# Fitting a helical minibinder to a phasin domain

An oily protein surface is an awkward thing to grip. Nonpolar side chains gain from being hidden from water, but they offer few directional bonds to hold a partner in register. The target here, a phasin domain-containing protein from Actinomycetes, presents such a surface: a helical stretch rich in aromatic and aliphatic residues, with polar groups scattered among them.

Target sequence: MTSTDSTPAGGVDLEAVTQRVRDLSEQVVAQAKKNGLTFLEGYERVLKQMLDLEEQAAKGTGQDWATTLAATHANFVRESSEVFLGAVKNQLKS

The starting binder has 63 residues, forming two helices joined by a loop.

Starting binder: SAEEALAEILAEQKAQAAAIIKAVEEEGGDNPEVVAETIQFLLAETFEFISLIREIKKEEKKK

A model of the two together, with the target as the first chain:
Amino acid sequence: MTSTDSTPAGGVDLEAVTQRVRDLSEQVVAQAKKNGLTFLEGYERVLKQMLDLEEQAAKGTGQDWATTLAATHANFVRESSEVFLGAVKNQLKS
Amino acid sequence: SAEEALAEILAEQKAQAAAIIKAVEEEGGDNPEVVAETIQFLLAETFEFISLIREIKKEEKKK
Repeated sequence: MTSTDSTPAGGVDLEAVTQRVRDLSEQVVAQAKKNGLTFLEGYERVLKQMLDLEEQAAKGTGQDWATTLAATHANFVRESSEVFLGAVKNQLKS
Repeated sequence: SAEEALAEILAEQKAQAAAIIKAVEEEGGDNPEVVAETIQFLLAETFEFISLIREIKKEEKKK
């Protein structure tokens, strides 16, 4: 298993990715309790991959409404994550 | 419908995220448990959305 970028579009195995995301989420929570800022970099990478997958999976449905909702959700999560990370990094500096 | 369900979940996740982010700003980003819970929520909501999209794709293939 490699950590290379996935190929785009319909080649993604959603079941395998779903299981990996669940496992990574549990690992991410455990590491946050131990590692602080180093963990946040890992979180950013995982979230970015998940949001890319979300948008690609929606395109795979061939449904314009699904693509639009997924993009809207992904942008919201990105914005929420940026506010959250800003607050965390600010607090860790003080 | 699938469209309505997905839109409703998006709205609920937005409301929950806003409340949690406000709590992080008030409680402080230096509390590891609050940070971990926020991260788990943001990842879980994204995972839930992916899972719902996967179900939509499965239903489409049945047609």

All structures and binding outcomes here are computer predictions, not measurements. Each candidate is compared with the baseline, the best design so far. Mutations always belong to the binder, and target residues are labelled as such.

## E3S/I39L/E45D

Q: What happens when E3S in the first helix joins I39L/E45D in the second?

A: Predicted affinity is far lower, and no reliable pose emerges. In the baseline, E3 rests on target W65, I39 sits among target F39, Y43 and F84, and E45 only grazes the surface. Leucine branches differently from isoleucine and may fit that aromatic cluster poorly, but any of the three mutations could be responsible.

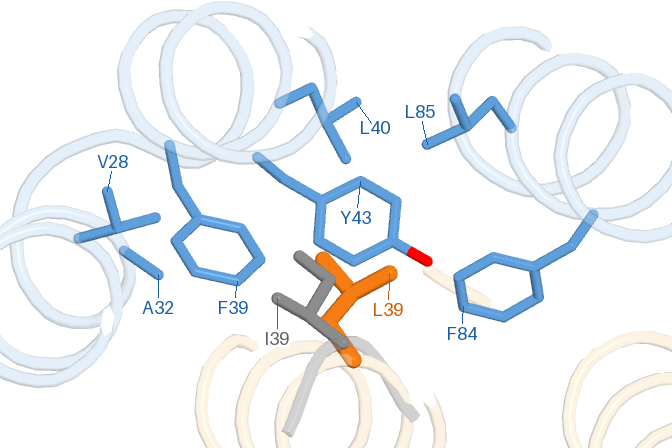
I39L near target F39, Y43 and F84, with the old side chain gray, the new one orange and target residues blue. Only one of the repeated predictions is pictured each time, with dashes for its possible hydrogen bonds; the text goes by what most predictions agree on, which may be fewer bonds.

## I39M/L43Q

Q: How does I39M/L43Q, a pair one helical turn apart, fare?

A: The modelled interaction gets much weaker, with no dependable placement of the binder. L43 normally lies against target S25, Y43, L47 and M50. Glutamine brings a water-loving amide to this mostly oily patch, a plausible cost, though I39M changes too.

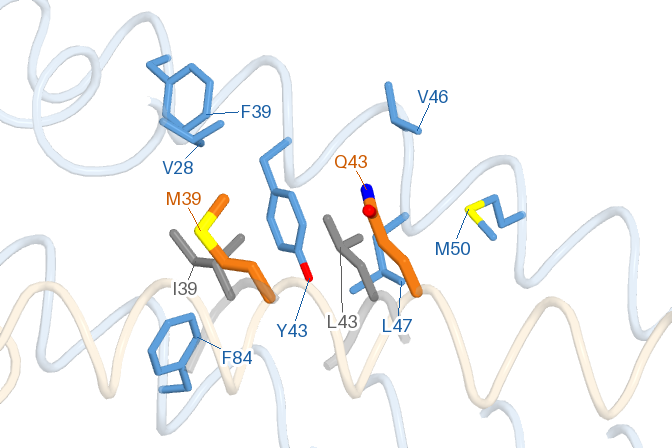
I39M/L43Q with target F39, Y43, L47, M50 and F84.

## E25I/I39M/T46V

Q: What does E25I/I39M/T46V do?

A: Predicted affinity is about unchanged, so the baseline stays. M39 trades target F39 for V28 and adds a backbone hydrogen bond with target Y43. V46 keeps threonine's contact with target M50 and also reaches L51 and V77. However, position 25 loses target V83, and binder A7, I21 and I50 each give up some packing. Gains and losses may cancel.

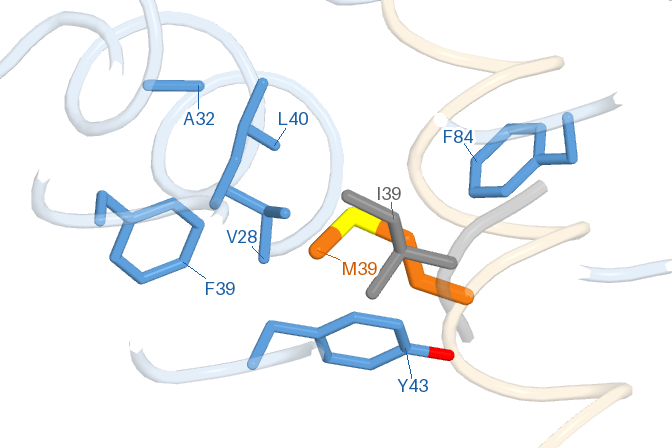
I39M beside target V28, F39, Y43 and F84.

## T46V/F47N

Q: And the neighboring mutations T46V/F47N?

A: The modelled interaction gets stronger, and this becomes the baseline. Valine replaces threonine's hydroxyl with a methyl, which seems to suit the nonpolar patch of target M50, L51 and V77. N47 gives up phenylalanine's contacts with target T18 and R22, so those appear dispensable. Neither mutation is tested alone.

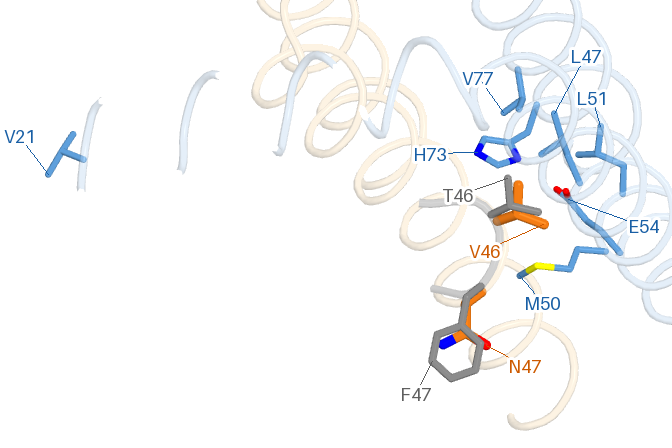
T46V/F47N near target M50, L51 and V77.

## L43Q/I56V

Q: Where does L43Q/I56V, both in the second helix, leave the design?

A: It brings a predicted loss. Q43 still touches target Y43, but exchanges L47 for V21 and M50. V56 meets target W65 just as isoleucine does, while binder K57 loses a hydrogen bond to the target G60 backbone. Burying the polar amide is a likely cost.

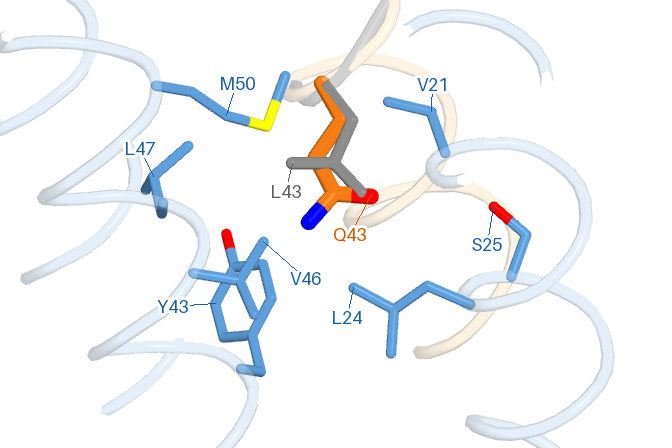
L43Q near target V21, Y43, L47 and M50, with the old binder laid onto the new pose.

## I39M/E45A

Q: What comes of I39M/E45A?

A: Predicted affinity is higher, and both mutations are carried forward. Flexible methionine keeps target Y43 and F84, reaches V28 and gains the backbone hydrogen bond with target Y43. Alanine removes a charge that hovered near target H73, F76 and V77, perhaps making that region easier to shield from water. Binder Q13 also picks up target F76, and binder V35 gains target V88.

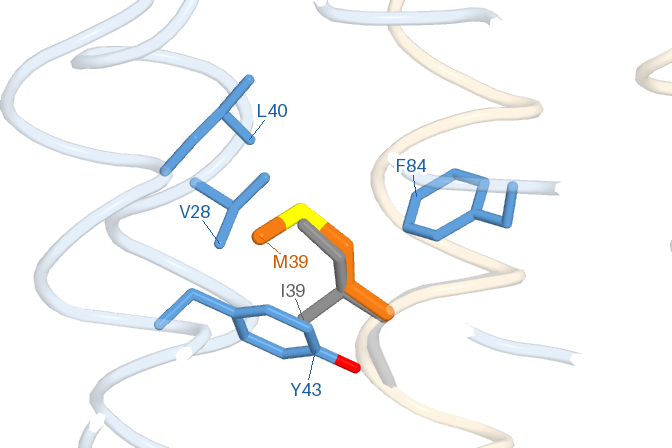
I39M with target V28, L40, Y43 and F84, the old binder laid onto the new pose.

## E3W/M39F

Q: How do the two aromatic mutations E3W/M39F fare?

A: The predicted loss is large, and the model cannot place the binder with confidence. E3 had target W65 as a partner, and M39 was tucked against target V28, Y43 and F84. A rigid ring may not fit where methionine can bend, although tryptophan at position 3 could also interfere.

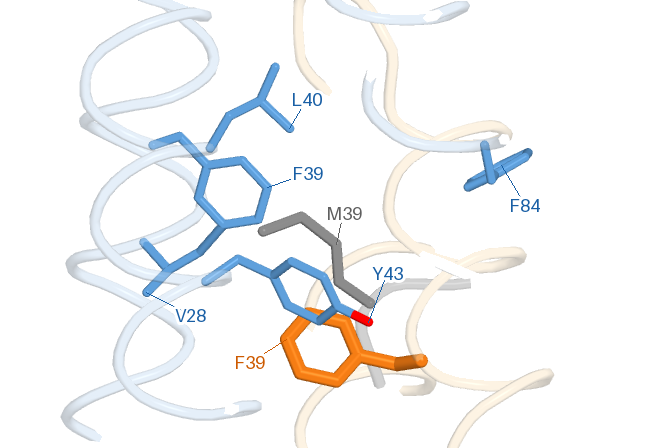
M39F among target V28, Y43 and F84.

## Q13M/I21M

Q: What about Q13M/I21M, both in the first helix?

A: Predicted affinity drops sharply, leaving no trustworthy pose. In the baseline, Q13 hydrogen-bonds to target H73 and leans on F76, while I21 covers target S80 and V83. Methionine lacks glutamine's amide, so a bond that helps set the register may be gone.

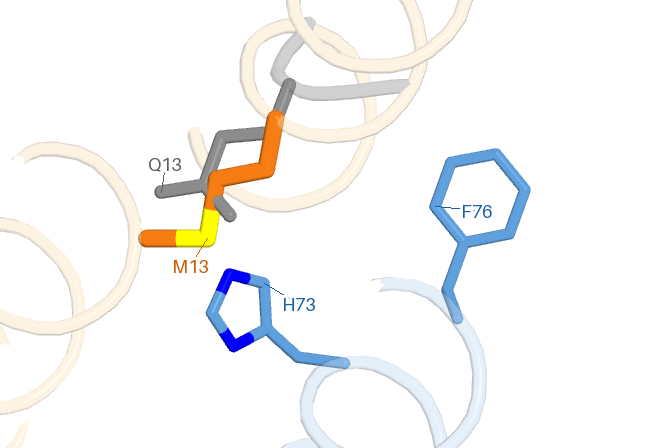
Q13M beside target H73 and F76.

## V35I/A36Y/N47K

Q: What is the effect of V35I/A36Y/N47K in the second helix?

A: This is a predicted gain and the new baseline. I35 meets the same target residues as valine, F84 and V88, and its extra carbon may fill the space better. Y36 finds no steady partner, and K47 only brushes target M50. Binder L10 gains target F76 while binder F49 loses target A70, so the contacts offer no clear explanation.

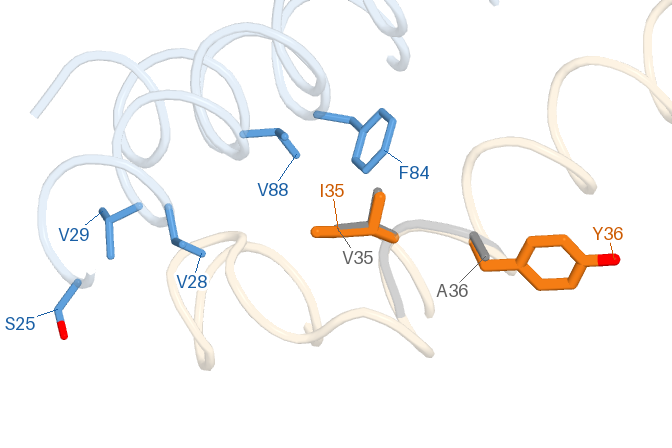
V35I/A36Y near target S25, F84 and V88.

## A17S/V46I/K47R

Q: How does the binder respond to A17S/V46I/K47R?

A: The modelled interaction gets much weaker. S17 keeps target F76 and adds a hydrogen bond to target S80, I46 retains target M50, L51 and V77, and R47 remains peripheral. These contacts do not explain the loss, though isoleucine might crowd a space that valine fits.

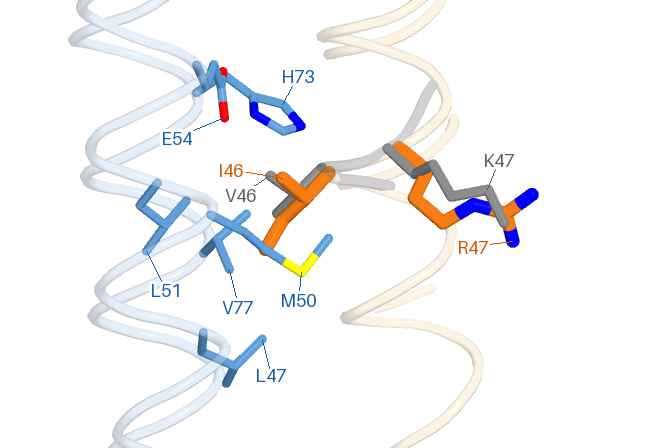
V46I/K47R near target M50, L51 and V77.

## E25G/I53R/E60D

Q: What follows from E25G/I53R/E60D?

A: Predicted affinity is far lower, with no settled pose. E25 and E60 are marginal contacts in the baseline, but I53 lies on target A57 and A58. Those small nonpolar residues offer arginine no charge partner, and glycine may also loosen the first helix.

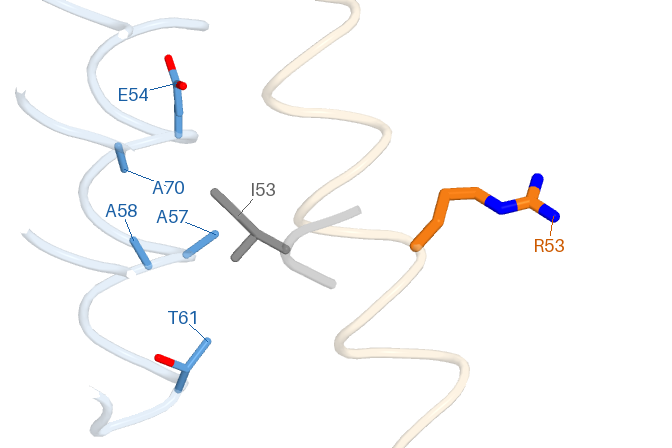
I53R near target E54, A57 and A58, with the variant laid onto the earlier design's pose.

## L6V/G28P

Q: What if L6V in the first helix accompanies G28P in the loop?

A: A large predicted loss results. V6 still touches target W65 and adds L69. Position 28 loses its light contact with target A87 and Q91, binder L10 slips from target F76 to T72, and binder K57 leaves target G60. Proline restricts the backbone far more than glycine and could distort the turn.

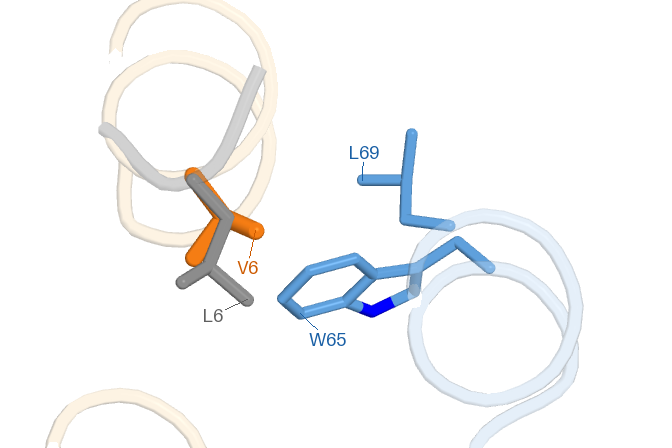
L6V beside target W65 and L69.

## L6I/M39R/K57I

Q: How does L6I/M39R/K57I compare?

A: Its predicted affinity is much lower, and its position on the target is uncertain. Baseline L6 meets target W65 and K57 meets target G60, while M39 nestles among target F39, L40, Y43 and F84. Burying arginine's charge in that oily cluster is the likeliest problem, though it is not isolated.

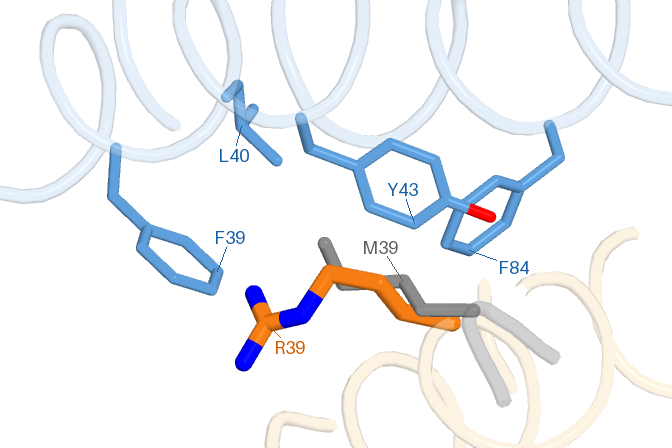
M39R among target F39, L40, Y43 and F84, with the variant laid onto the earlier design's pose.

## L43F/A45S

Q: What does L43F/A45S change?

A: The modelled interaction gets weaker. F43 keeps target Y43 and L47 and adds V46 and M50, while S45, like alanine, just skims target H73. Binder L10 again moves off target F76. The larger ring may nudge the binder out of position, so wider contact need not mean a better fit.

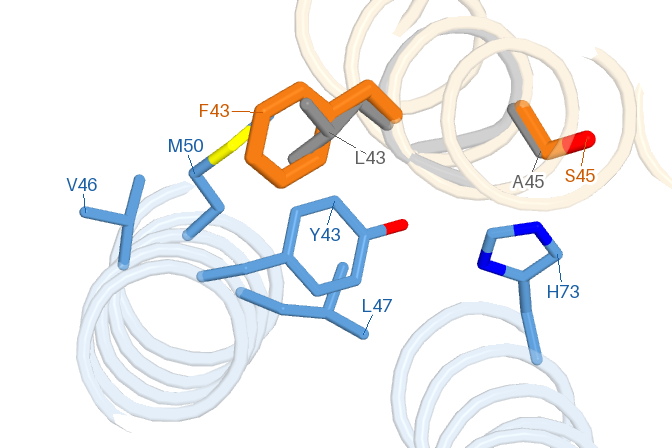
L43F/A45S with target Y43, V46, L47, M50 and H73.

## L43G/V46A

Q: And L43G/V46A, which shortens two side chains?

A: Predicted affinity falls steeply. G43 has a backbone hydrogen bond with target Y43 but none of leucine's packing. A46 keeps target M50 while losing L51 and V77, and binder M39 loses target F84. Together the mutations probably hollow out the center of the interface.

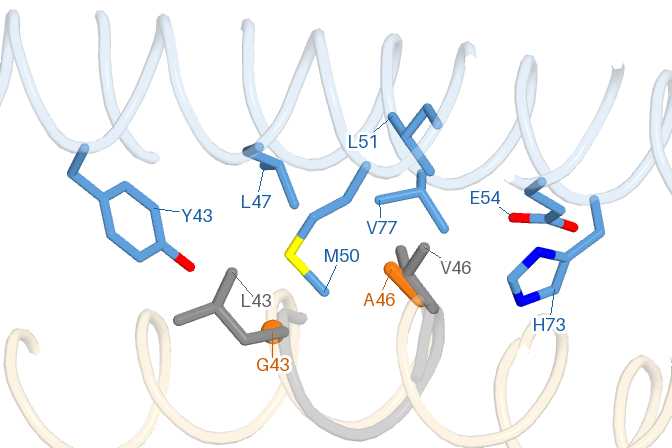
L43G/V46A near target Y43, L47, M50, L51 and V77.

## L10W/M39L/R54L

Q: What is the result of L10W/M39L/R54L?

A: The predicted loss is large. W10 spreads beyond target H73 and F76 to L69 and T72, and L54 picks up target L14. L39 keeps most of methionine's contacts but loses target L40, and binder Q13 comes off target F76. The bulky tryptophan or the shorter reach at position 39 could be responsible.

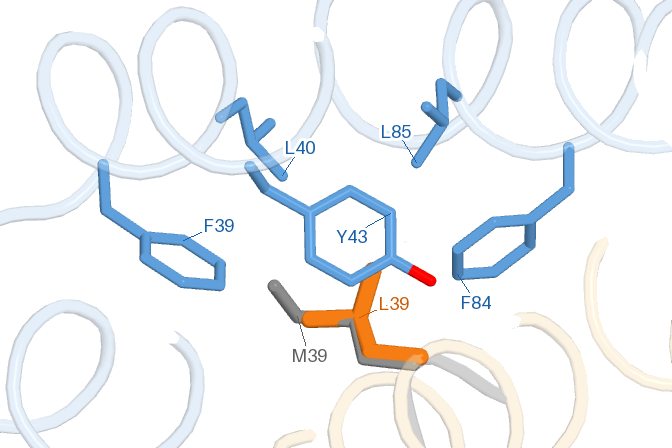
M39L among target F39, L40, Y43 and F84, with the old binder laid onto the new pose.

## G29A/D30T/I56V

Q: How do the loop mutations G29A/D30T fare alongside I56V?

A: Predicted affinity is higher, making this the baseline. Where glycine barely reached the surface, A29 settles against target A87 and V88, probably through its added methyl. T30 keeps aspartate's contact with target Q91, and V56 rests on target W65, which isoleucine only grazed in the previous baseline. I56V also appeared in an earlier loss, so its own contribution is unclear.

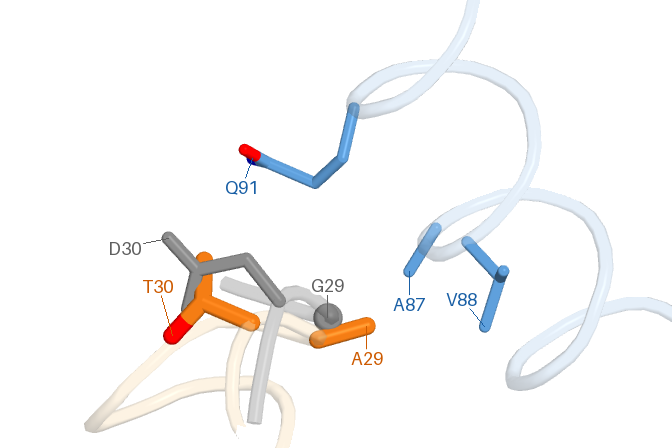
G29A/D30T beside target A87, V88 and Q91.

## Q13M/I35M/A45R

Q: What does Q13M/I35M/A45R bring?

A: The modelled interaction gets far weaker, and no convincing pose is found. Q13M again removes the amide that bonds to target H73, and A45R puts a long, charged side chain near that same histidine. I35M may also disturb the fit against target F84 and V88.

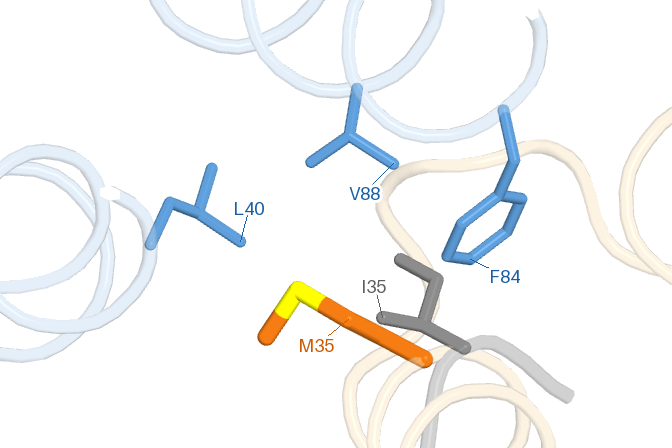
I35M near target L40, F84 and V88.

## L42K/L43A/I50L

Q: What happens with L42K/L43A/I50L in the second helix?

A: Predicted affinity is much lower, without a reliable pose. In the baseline, L42 covers target S81, L43 meets target Y43 and L47, and I50 lies on target L53 and E54. Adding a charge while trimming the neighboring leucine probably undermines this nonpolar face.

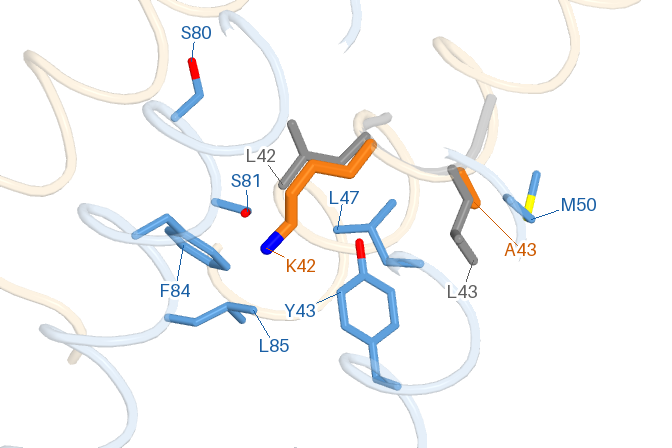
L42K/L43A near target Y43, L47 and S81, with the variant laid onto the earlier design's pose.

## The resulting design

The best design is the G29A/D30T/I56V candidate, which also carries V35I/A36Y/I39M/E45A/T46V/F47K relative to the start. Its predicted affinity is far higher than the starting binder's, and its interface is modelled with confidence.

Final binder: SAEEALAEILAEQKAQAAAIIKAVEEEGATNPEVIYETMQFLLAAVKEFISLIREVKKEEKKK

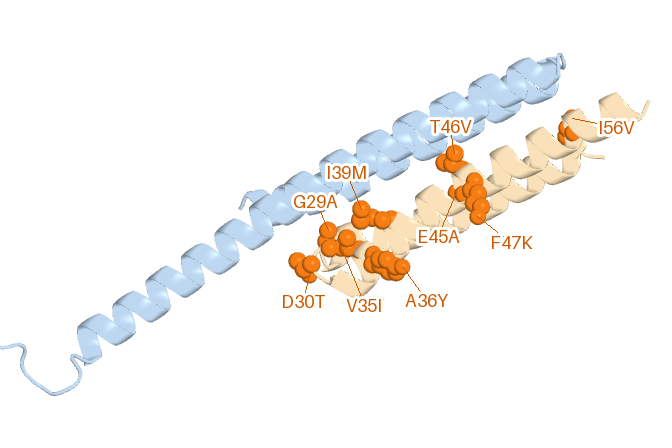
The whole final complex, with the target pale blue, the binder pale orange and side chains that differ from the start as orange spheres.

## What this target wants

The predictions favor a closely fitted nonpolar face along the binder's second helix. That means isoleucine at 35 against target F84 and V88, methionine at 39 against target F39, L40 and Y43, leucine at 43 against target Y43 and L47, and valine at 46 against target M50, L51 and V77. Binder L42, F49, I50 and I53 continue the stripe, and position 45 stays small.

In the first helix, the favored design keeps Q13 for its hydrogen bond to target H73, with L10 and A17 on target F76. A loop alanine at 29 covers target A87 and V88, while binder L6 and V56 flank target W65 at the other end.

The predictions disfavor candidates with new charges at 39, 42, 45 or 53, aromatic rings at 10, 39 or 43, polar or very small residues at 43, and proline at 28. Because mutations come in groups, these preferences are inferences. Across them, a snug fit seems to matter more than touching more of the target.